Scientist: The site on our target, a TrkA-N domain protein from Halobacterium, mixes exposed leucines with acidic and basic side chains. A binder has to cover the greasy part without stranding the polar groups around it.

The target is MPDTTTTADTPTHAPTAVIGGGHTGHEVATRLLAYDSPVTHITTSPPPADTPDSLTVHVVPALDGTALRAVPGDRPHTVVVMCVDDANSLLVAQLARSRLDPTHLIVHITTPSRSPAFERLDADIITTPHALAAATVDSHPAPRASTHHSNENA

The starting 71-residue minibinder is SLEEVLNYVKERTEDKAEFEKFKEKIYRLMKSPNYRKQLSELIEEMEEAIKSGEKIDESLLSTFKNAALLL

This is the structural model for those sequences.
């Protein structure tokens, strides 16, 4: 029997919102335009002049529950929280869970040892040191020895 | 109000010294322009649950408690 996968289970058109992050958040939002979903960046910082026309930007005085009303639709697919510090991100991520309840909540934090404070949010946690370390190592010109590239390590 | 939410937490905290440290940190966050608006909105959500006789959602309560730890 056919099901409704094209309406609820394939959310390529459901909106994505990026909350905060200043210039880094703008870069995240711009890169997310490559995926077939509308992207909204809610930010306290004016966007650069060369911001793509396809990116919706709301400049708000504060990242609070009022600001979250600018996210279009009833339930966005993805919300990314990247506030000025980890405490701010925790509070905003909770408001996003309470008020938007997105299918995917991603929270960026700067201090990895603070990850336990976010456990009850049902969110994917991205930490700056781990992400930066991974990108830095990926730039290294000499790969590791490949004699142990087997999937048995998985 | 904040006092109603703090009493809710107090009744569920065995260690009075631990609760008083938590309370002090919450008041500090409420004085900070960076956190006050968001924290007030969480308090409002918890207060609404108390008024309705509903159990406060665990993620919301956890966030309230953990916000004090991130000071």
């Amino acid at each position: 029997m056919p099901d409704t996968t094209t309406t609820a289970d394939t959310p390529t058109h459901a909106p994505t919102a990026v909350i905060g992050g200043g210039h880094t958040g703008h870069e995240v939002a711009t890169r997310l335009l490559a995926y077939d979903s509308p992207v909204t960046h809610i930010t306290t910082s004016p966007p650069p002049a060369d911001t793509p026309d396809s990116l919706t930007v709301h400049v708000v005085p504060a990242l609070d529950g009022t600001a979250l009303r600018a996210v279009p639709g009833d339930r966005p697919h993805t919300v990314v929280v990247m506030c000025v510090d980890d405490a701010n991100s925790l509070l905003v991520a909770q408001l996003a869970r309470s008020r938007l309840d997105p299918t995917h909540l991603i929270v960026h934090i700067t201090t990895p040892s603070r990850s336990p404070a976010f456990e009850r949010l049902d969110a994917d946690i991205i930490t700056t040191p781990h992400a930066l370390a991974a990108a830095t190592v990926d730039s290294h010109p000499a790969p590791r020895a490949s004699t142990h590239h087997s999937n048995e390590n998985a | 109000s904040l006092e109603e939410v703090l009493n809710y937490v107090k009744e569920r905290t065995e260690d009075k010294a631990e609760f008083e440290k938590f309370k002090e940190k919450i008041y500090r966050l409420m004085k900070s322009p960076n956190y006050r608006k968001q924290l007030s909105e969480l308090i409002e959500e918890m207060e609404e649950a108390i008024k309705s006789g509903e159990k406060i959602d665990e993620s919301l309560l956890s966030t309230f408690k953990n916000a004090a730890l991130l000071l």

How do they meet?

Colleague: Every structure and effect here is computed, so treat it as plausible but untested. The binder's third and fourth helices lie over the target's L90, L91, Q94 and L95, with the target's D64, R99 and R120 at the rim. The starting design is our first incumbent, the best so far, against which a mutant is judged.

Scientist: Take A to S at position 67. That alanine, on the fourth helix, grazes the target's L90 and L91.

Colleague: Predicted affinity falls. Serine is just as distant from them, and the binder's E58 loses its salt bridge to the target's R120. A hydroxyl probably suits these leucine surroundings poorly.

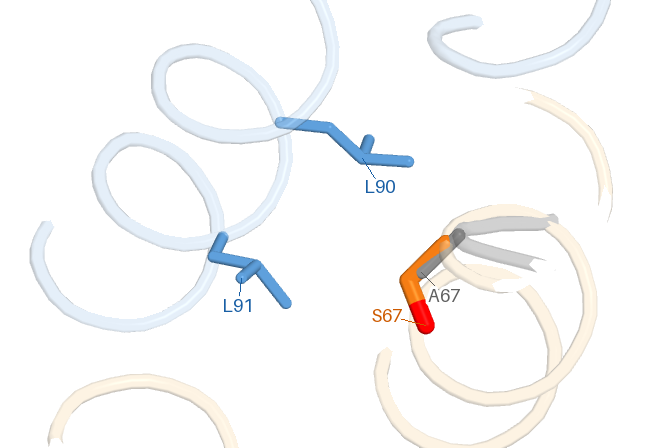
A to S at position 67 near the target's L90 and L91, with the old side chain gray, the new orange and target residues blue. Only one of the repeated predictions is pictured each time, with dashes for its possible hydrogen bonds; the description keeps to bonds found in a majority of the models.

Scientist: What about L to F at position 39, L to H at 42 and T to R at 63? L39 brushes the target's L91, L42 rests on its Q94 and L95, and T63 contacts its L90 and L91 while hydrogen bonding to Q94.

Colleague: A large predicted loss, with no reliable binding pose. Arginine may crowd the central leucines, though any of the three could be responsible.

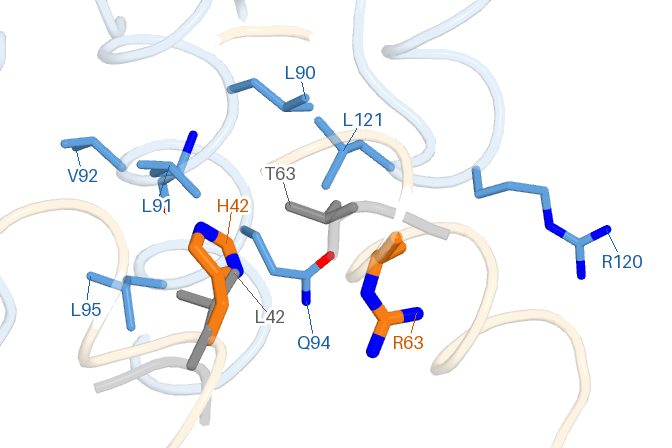
T to R at position 63 and L to H at 42, with the target's L90, L91, Q94 and L95.

Scientist: Next is L to R at position 39, E to D at 41 and L to M at 42. Both leucines lie by the target's leucine patch. E41 pairs with the target's R99 and hydrogen bonds to its G65 backbone, but sits near its acidic D64.

Colleague: The modelled interface deteriorates sharply. D41 keeps those interactions and M42 adds the target's L91, but R39 finds no stable partner, and the binder's N34 and L60 lose backbone hydrogen bonds. Charge beside the leucines is one possible cause.

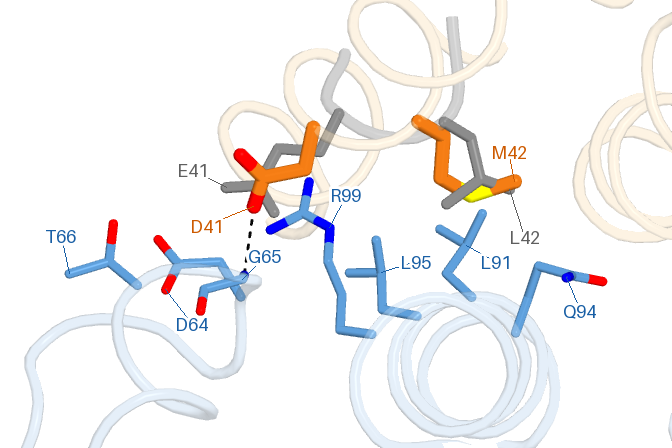
E to D at position 41 and L to M at 42, with the target's D64, L91, L95 and R99.

Scientist: And E to D at position 41, L to I at 42 and L to N at 60? E41 pairs with the target's R99. Both leucines touch its Q94, L60 also through a backbone hydrogen bond.

Colleague: This mutant comes out far behind in the prediction. Its placement is too uncertain for contacts to explain why.

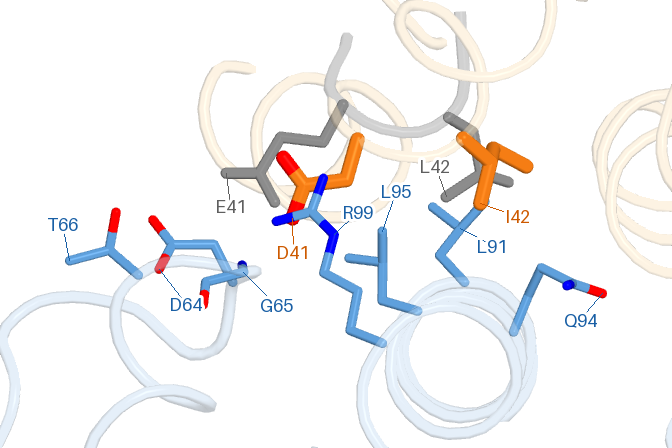
E to D at position 41 and L to I at 42, with the target's Q94, L95 and R99.

Scientist: Consider E to V at position 45, E to K at 58 and A to E at 67. E45 bonds to the target's S98 and R99, E58 pairs with its R120, and A67 sits by its leucines.

Colleague: Predicted affinity drops steeply, and no dependable complex emerges. Removing the arginines' acidic partners and putting a carboxylate beside leucines could each hurt.

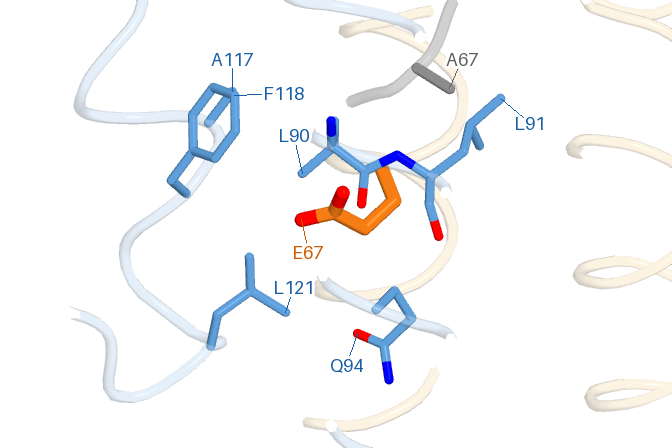
A to E at position 67, with the target's L90 and L91.

Scientist: How about Q to T at position 38, E to R at 41 and L to Y at 42? Q38 hydrogen bonds to the target's L63 backbone and lies against its D64, L91 and L95. E41 meets its R99, and L42 its Q94 and L95.

Colleague: A heavy predicted loss, with the docking unresolved. Threonine may fall short of that backbone, and arginine may repel the target's R99, but neither is isolated.

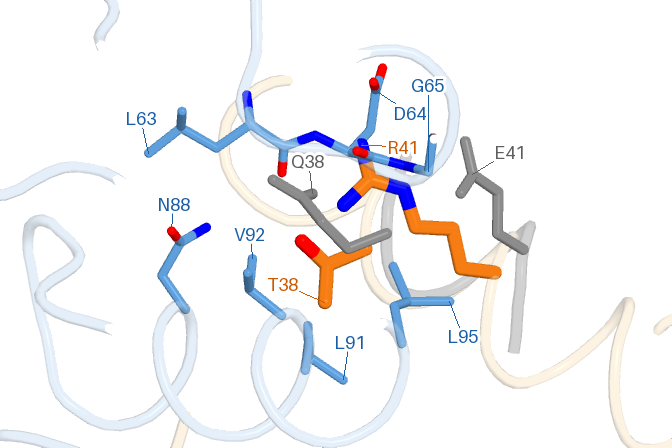
Q to T at position 38 and E to R at 41, with the target's L63, D64 and L91.

Scientist: What about just E to D at position 45, the third-helix partner of the target's S98 and R99?

Colleague: Predicted affinity is essentially unchanged, and the incumbent stays. Aspartate keeps the salt bridge but loses the hydrogen bond to S98, suggesting that bond is dispensable.

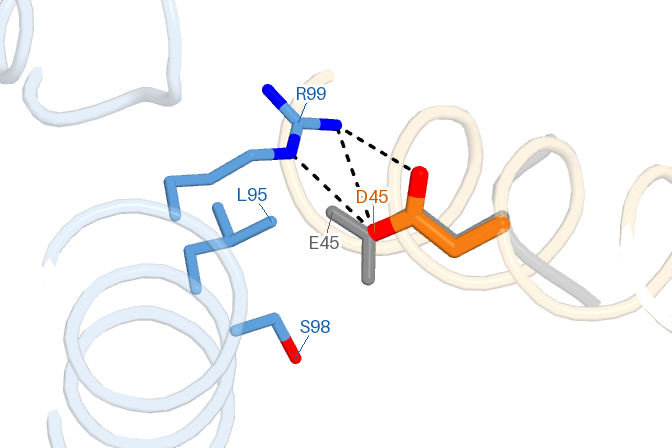
E to D at position 45, with the target's S98 and R99.

Scientist: And E to Y at position 41, where the glutamate meets the target's G65 and R99, close to its D64?

Colleague: The modelled interface deteriorates badly. Tyrosine lies against the target's D64, G65 and L95 and hydrogen bonds to its T66, but gives up the G65 hydrogen bond and R99 salt bridge. The ring's new contacts apparently cannot replace what a compact acid offers.

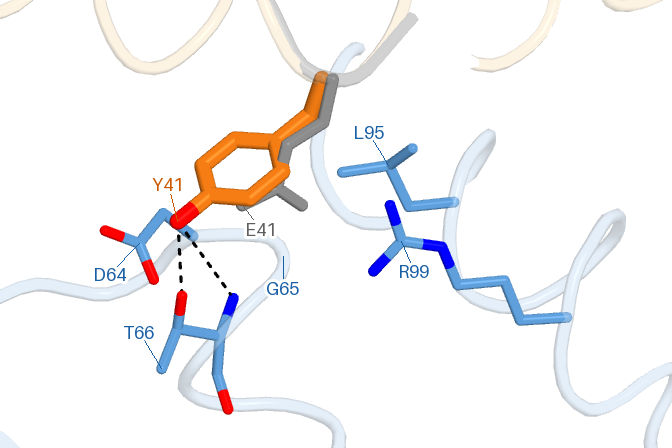
E to Y at position 41, with the target's D64, G65, T66, L95 and R99.

Scientist: Then Q to E at position 38, which hydrogen bonds to the target's L63 backbone beside its D64?

Colleague: Predicted affinity plunges, leaving no trustworthy pose. The shape is similar, but glutamate cannot donate a side-chain hydrogen bond and brings negative charge near D64, which probably explains it.

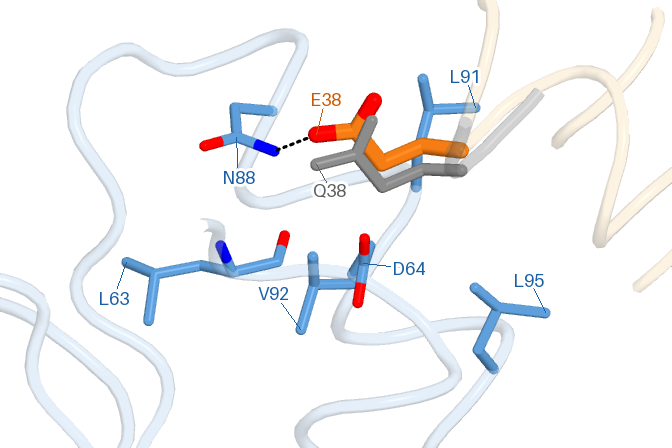
Q to E at position 38, with the target's L63, D64 and L91.

Scientist: What of T to L at position 63? The threonine touches the target's L90 and L91 and hydrogen bonds to its Q94.

Colleague: It comes out far behind in the prediction, without a settled pose. Leucine is greasier, but it has no hydroxyl and may be too large.

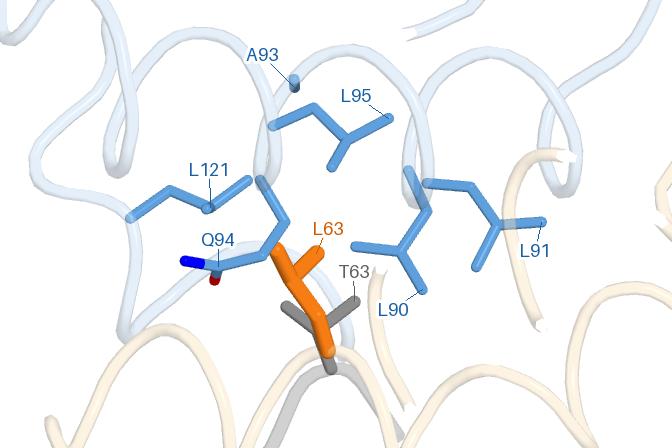
T to L at position 63, with the target's L90, L91 and Q94.

Scientist: Take E to M at position 41, L to H at 42 and S to T at 62. The originals contact the target's G65 and R99, its Q94 and L95, and its R120, respectively.

Colleague: Another large predicted loss, with no convincing arrangement. Losing the acid at 41 may contribute, as with tyrosine, but the effects are entangled.

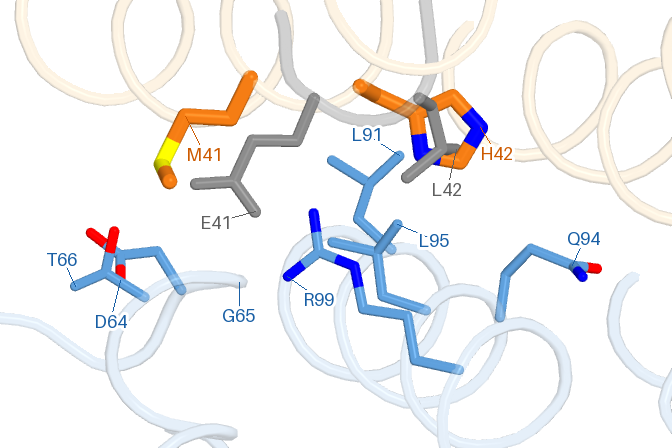
E to M at position 41 and L to H at 42, with the target's G65, Q94, L95 and R99.

Scientist: And E to L at position 41, E to K at 45 and L to T at 60? Both glutamates pair with the target's R99, and L60 meets its Q94.

Colleague: Predicted affinity falls a long way, and the pose is undetermined. The target's R99 would face a lysine in place of its acidic partners, a likely penalty.

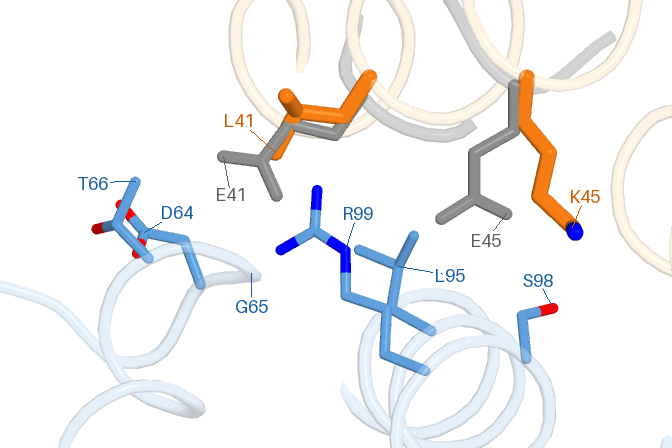
E to L at position 41 and E to K at 45, with the target's S98 and R99.

Scientist: What about A to V at position 67, where alanine only skims the target's L90 and L91?

Colleague: The modelled interface improves, making this the incumbent. Valine packs against the target's A87 and L91. The binder's L70 gains a backbone hydrogen bond to the target's R114, while its L60 loses the one to Q94. Valine seems to fill a nonpolar gap that alanine and serine leave open.

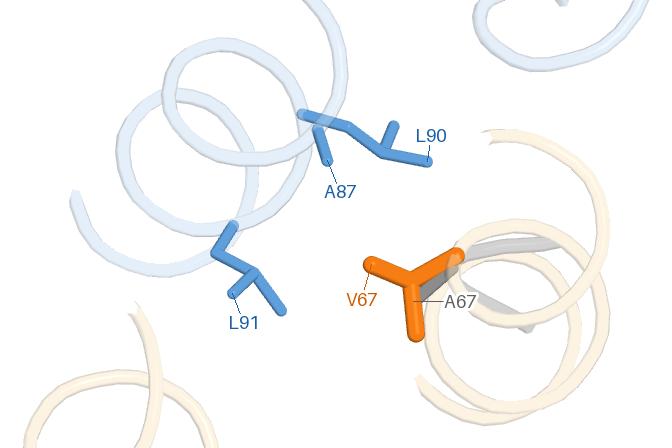
A to V at position 67, with the target's A87, L90 and L91.

Scientist: With V67 in place, consider K to R at position 23, Q to P at 38 and E to D at 41. K23, on the second helix, has no regular target contact. Q38 and E41 hydrogen bond to the target's backbone at L63 and G65.

Colleague: A severe predicted loss, with no credible pose. Proline is my suspect, since it removes the amide side chain and can disrupt a helix, but it doesn't come alone.

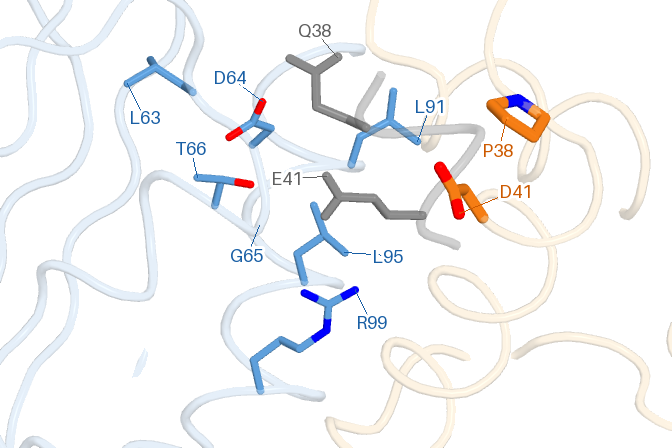
Q to P at position 38 and E to D at 41, with the target's L63, D64 and G65.

Scientist: How does T to Q at position 63 fare? Here threonine touches the target's L90 and hydrogen bonds to its Q94.

Colleague: Predicted affinity falls sharply, and the binder finds no clear seat. Glutamine can hydrogen bond, yet fares like leucine, so small size probably matters here.

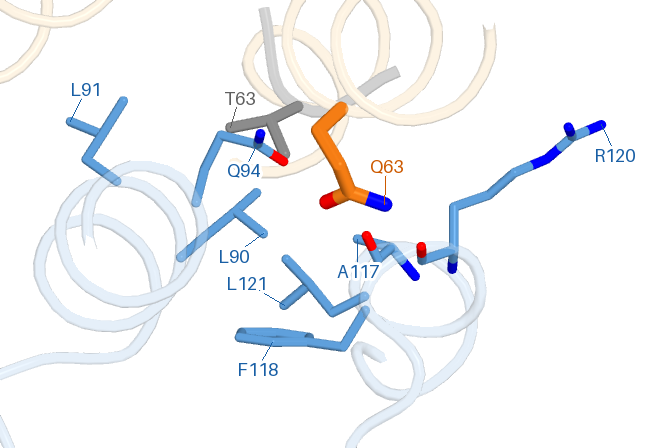
T to Q at position 63, with the target's L90, L91 and Q94.

Scientist: And N to I at position 66? The asparagine rests on the target's A117 and hydrogen bonds to its backbone.

Colleague: This one comes out behind in the prediction. Isoleucine still touches A117, but its side chain cannot make that bond, a likely cost despite the binder's L71 now reaching the target's A87.

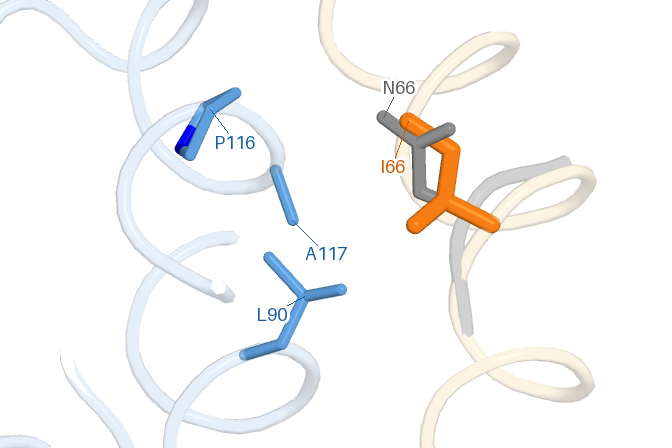
N to I at position 66, with the target's L90, P116 and A117.

Scientist: Next is E to D at position 41, L to Q at 60 and L to Q at 71. E41 meets the target's G65 and R99, L60 leans on its Q94, and the terminal L71 has no lasting contact.

Colleague: A predicted gain, and all three substitutions enter the incumbent. D41 keeps the G65 hydrogen bond and packs against the target's L95 and R99, without the salt bridge. Q60 restores the backbone bond to its Q94, and Q71 brushes its A87, while the binder's L42 loosens. D41 also appears in mutants with large predicted losses, so no single substitution earns the credit.

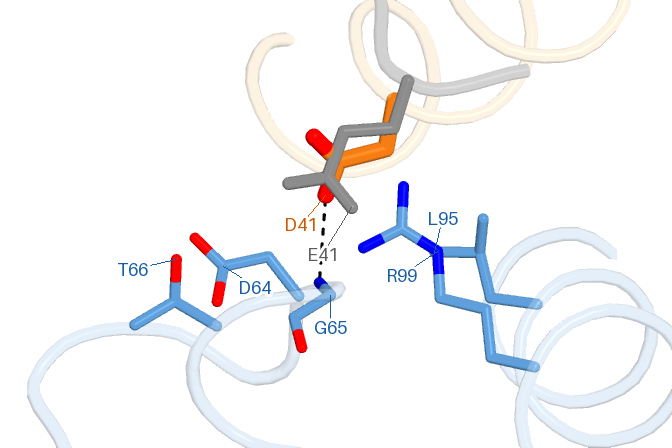
E to D at position 41, with the target's D64, G65, L95 and R99.

Scientist: From there, L to I at position 42, V to L at 67 and L to D at 70? L42 now just grazes the target's L91, Q94 and L95. V67 covers its A87 and L91, and L70 its D86, A87 and R114.

Colleague: The modelled interface deteriorates greatly. I42 packs more closely and L67 keeps valine's partners, but D70 merely grazes the target's R114, and the binder's N66 loses its hydrogen bond. Trading a packed leucine for an acid near the target's D86 is a plausible, unisolated cause.

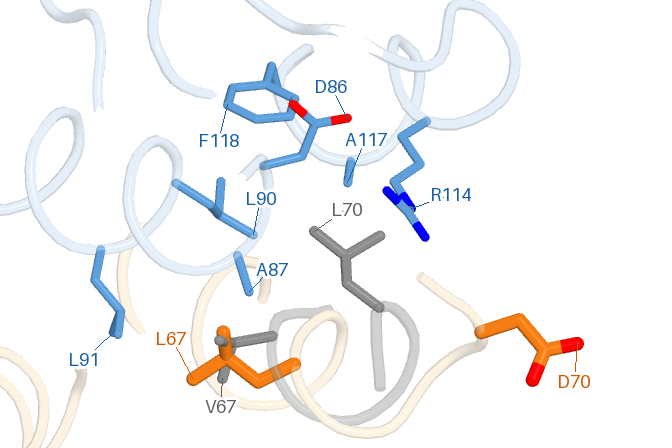
L to D at position 70 and V to L at 67, with the target's D86, A87, L91 and R114.

Scientist: What about L to W at position 42, given its light contact with the target's L91, Q94 and L95?

Colleague: Predicted affinity falls drastically, with no well-defined complex. A loose contact apparently doesn't mean there is room for an indole ring.

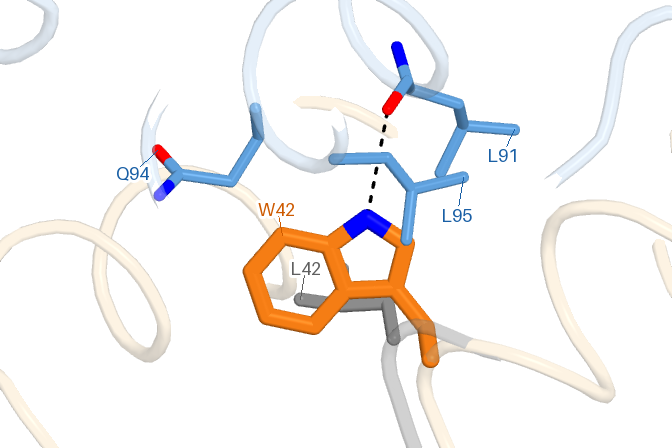
L to W at position 42, with the target's L91, Q94 and L95.

Scientist: Which design is best overall?

Colleague: The one carrying D41, Q60, V67 and Q71. It comes out far ahead of the start in the prediction, with a confidently modelled interface.

Its sequence is SLEEVLNYVKERTEDKAEFEKFKEKIYRLMKSPNYRKQLSDLIEEMEEAIKSGEKIDESQLSTFKNVALLQ

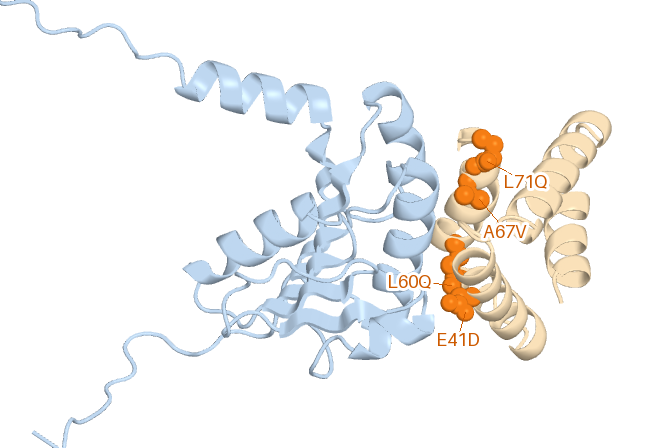
The whole final complex, with the target pale blue, the binder pale orange and side chains that differ from the start as orange spheres.

Scientist: So what does this target want from a binder?

Colleague: The predictions favor modest side chains over the target's A87, L90 and L91: valine at binder position 67 and threonine at 63, which also hydrogen bonds to the target's Q94. The binder's Y35, L39 and L70 extend that cover, though none is varied alone. Around it, the predictions favor amides at 38 and 66 to bond with the target's backbone, and acids at 41 and 45 near its R99. They disfavor rings as large as tyrosine at 41 or tryptophan at 42, longer side chains at 63, an acid at 38, a nonpolar replacement at 66 and a polar group at 67.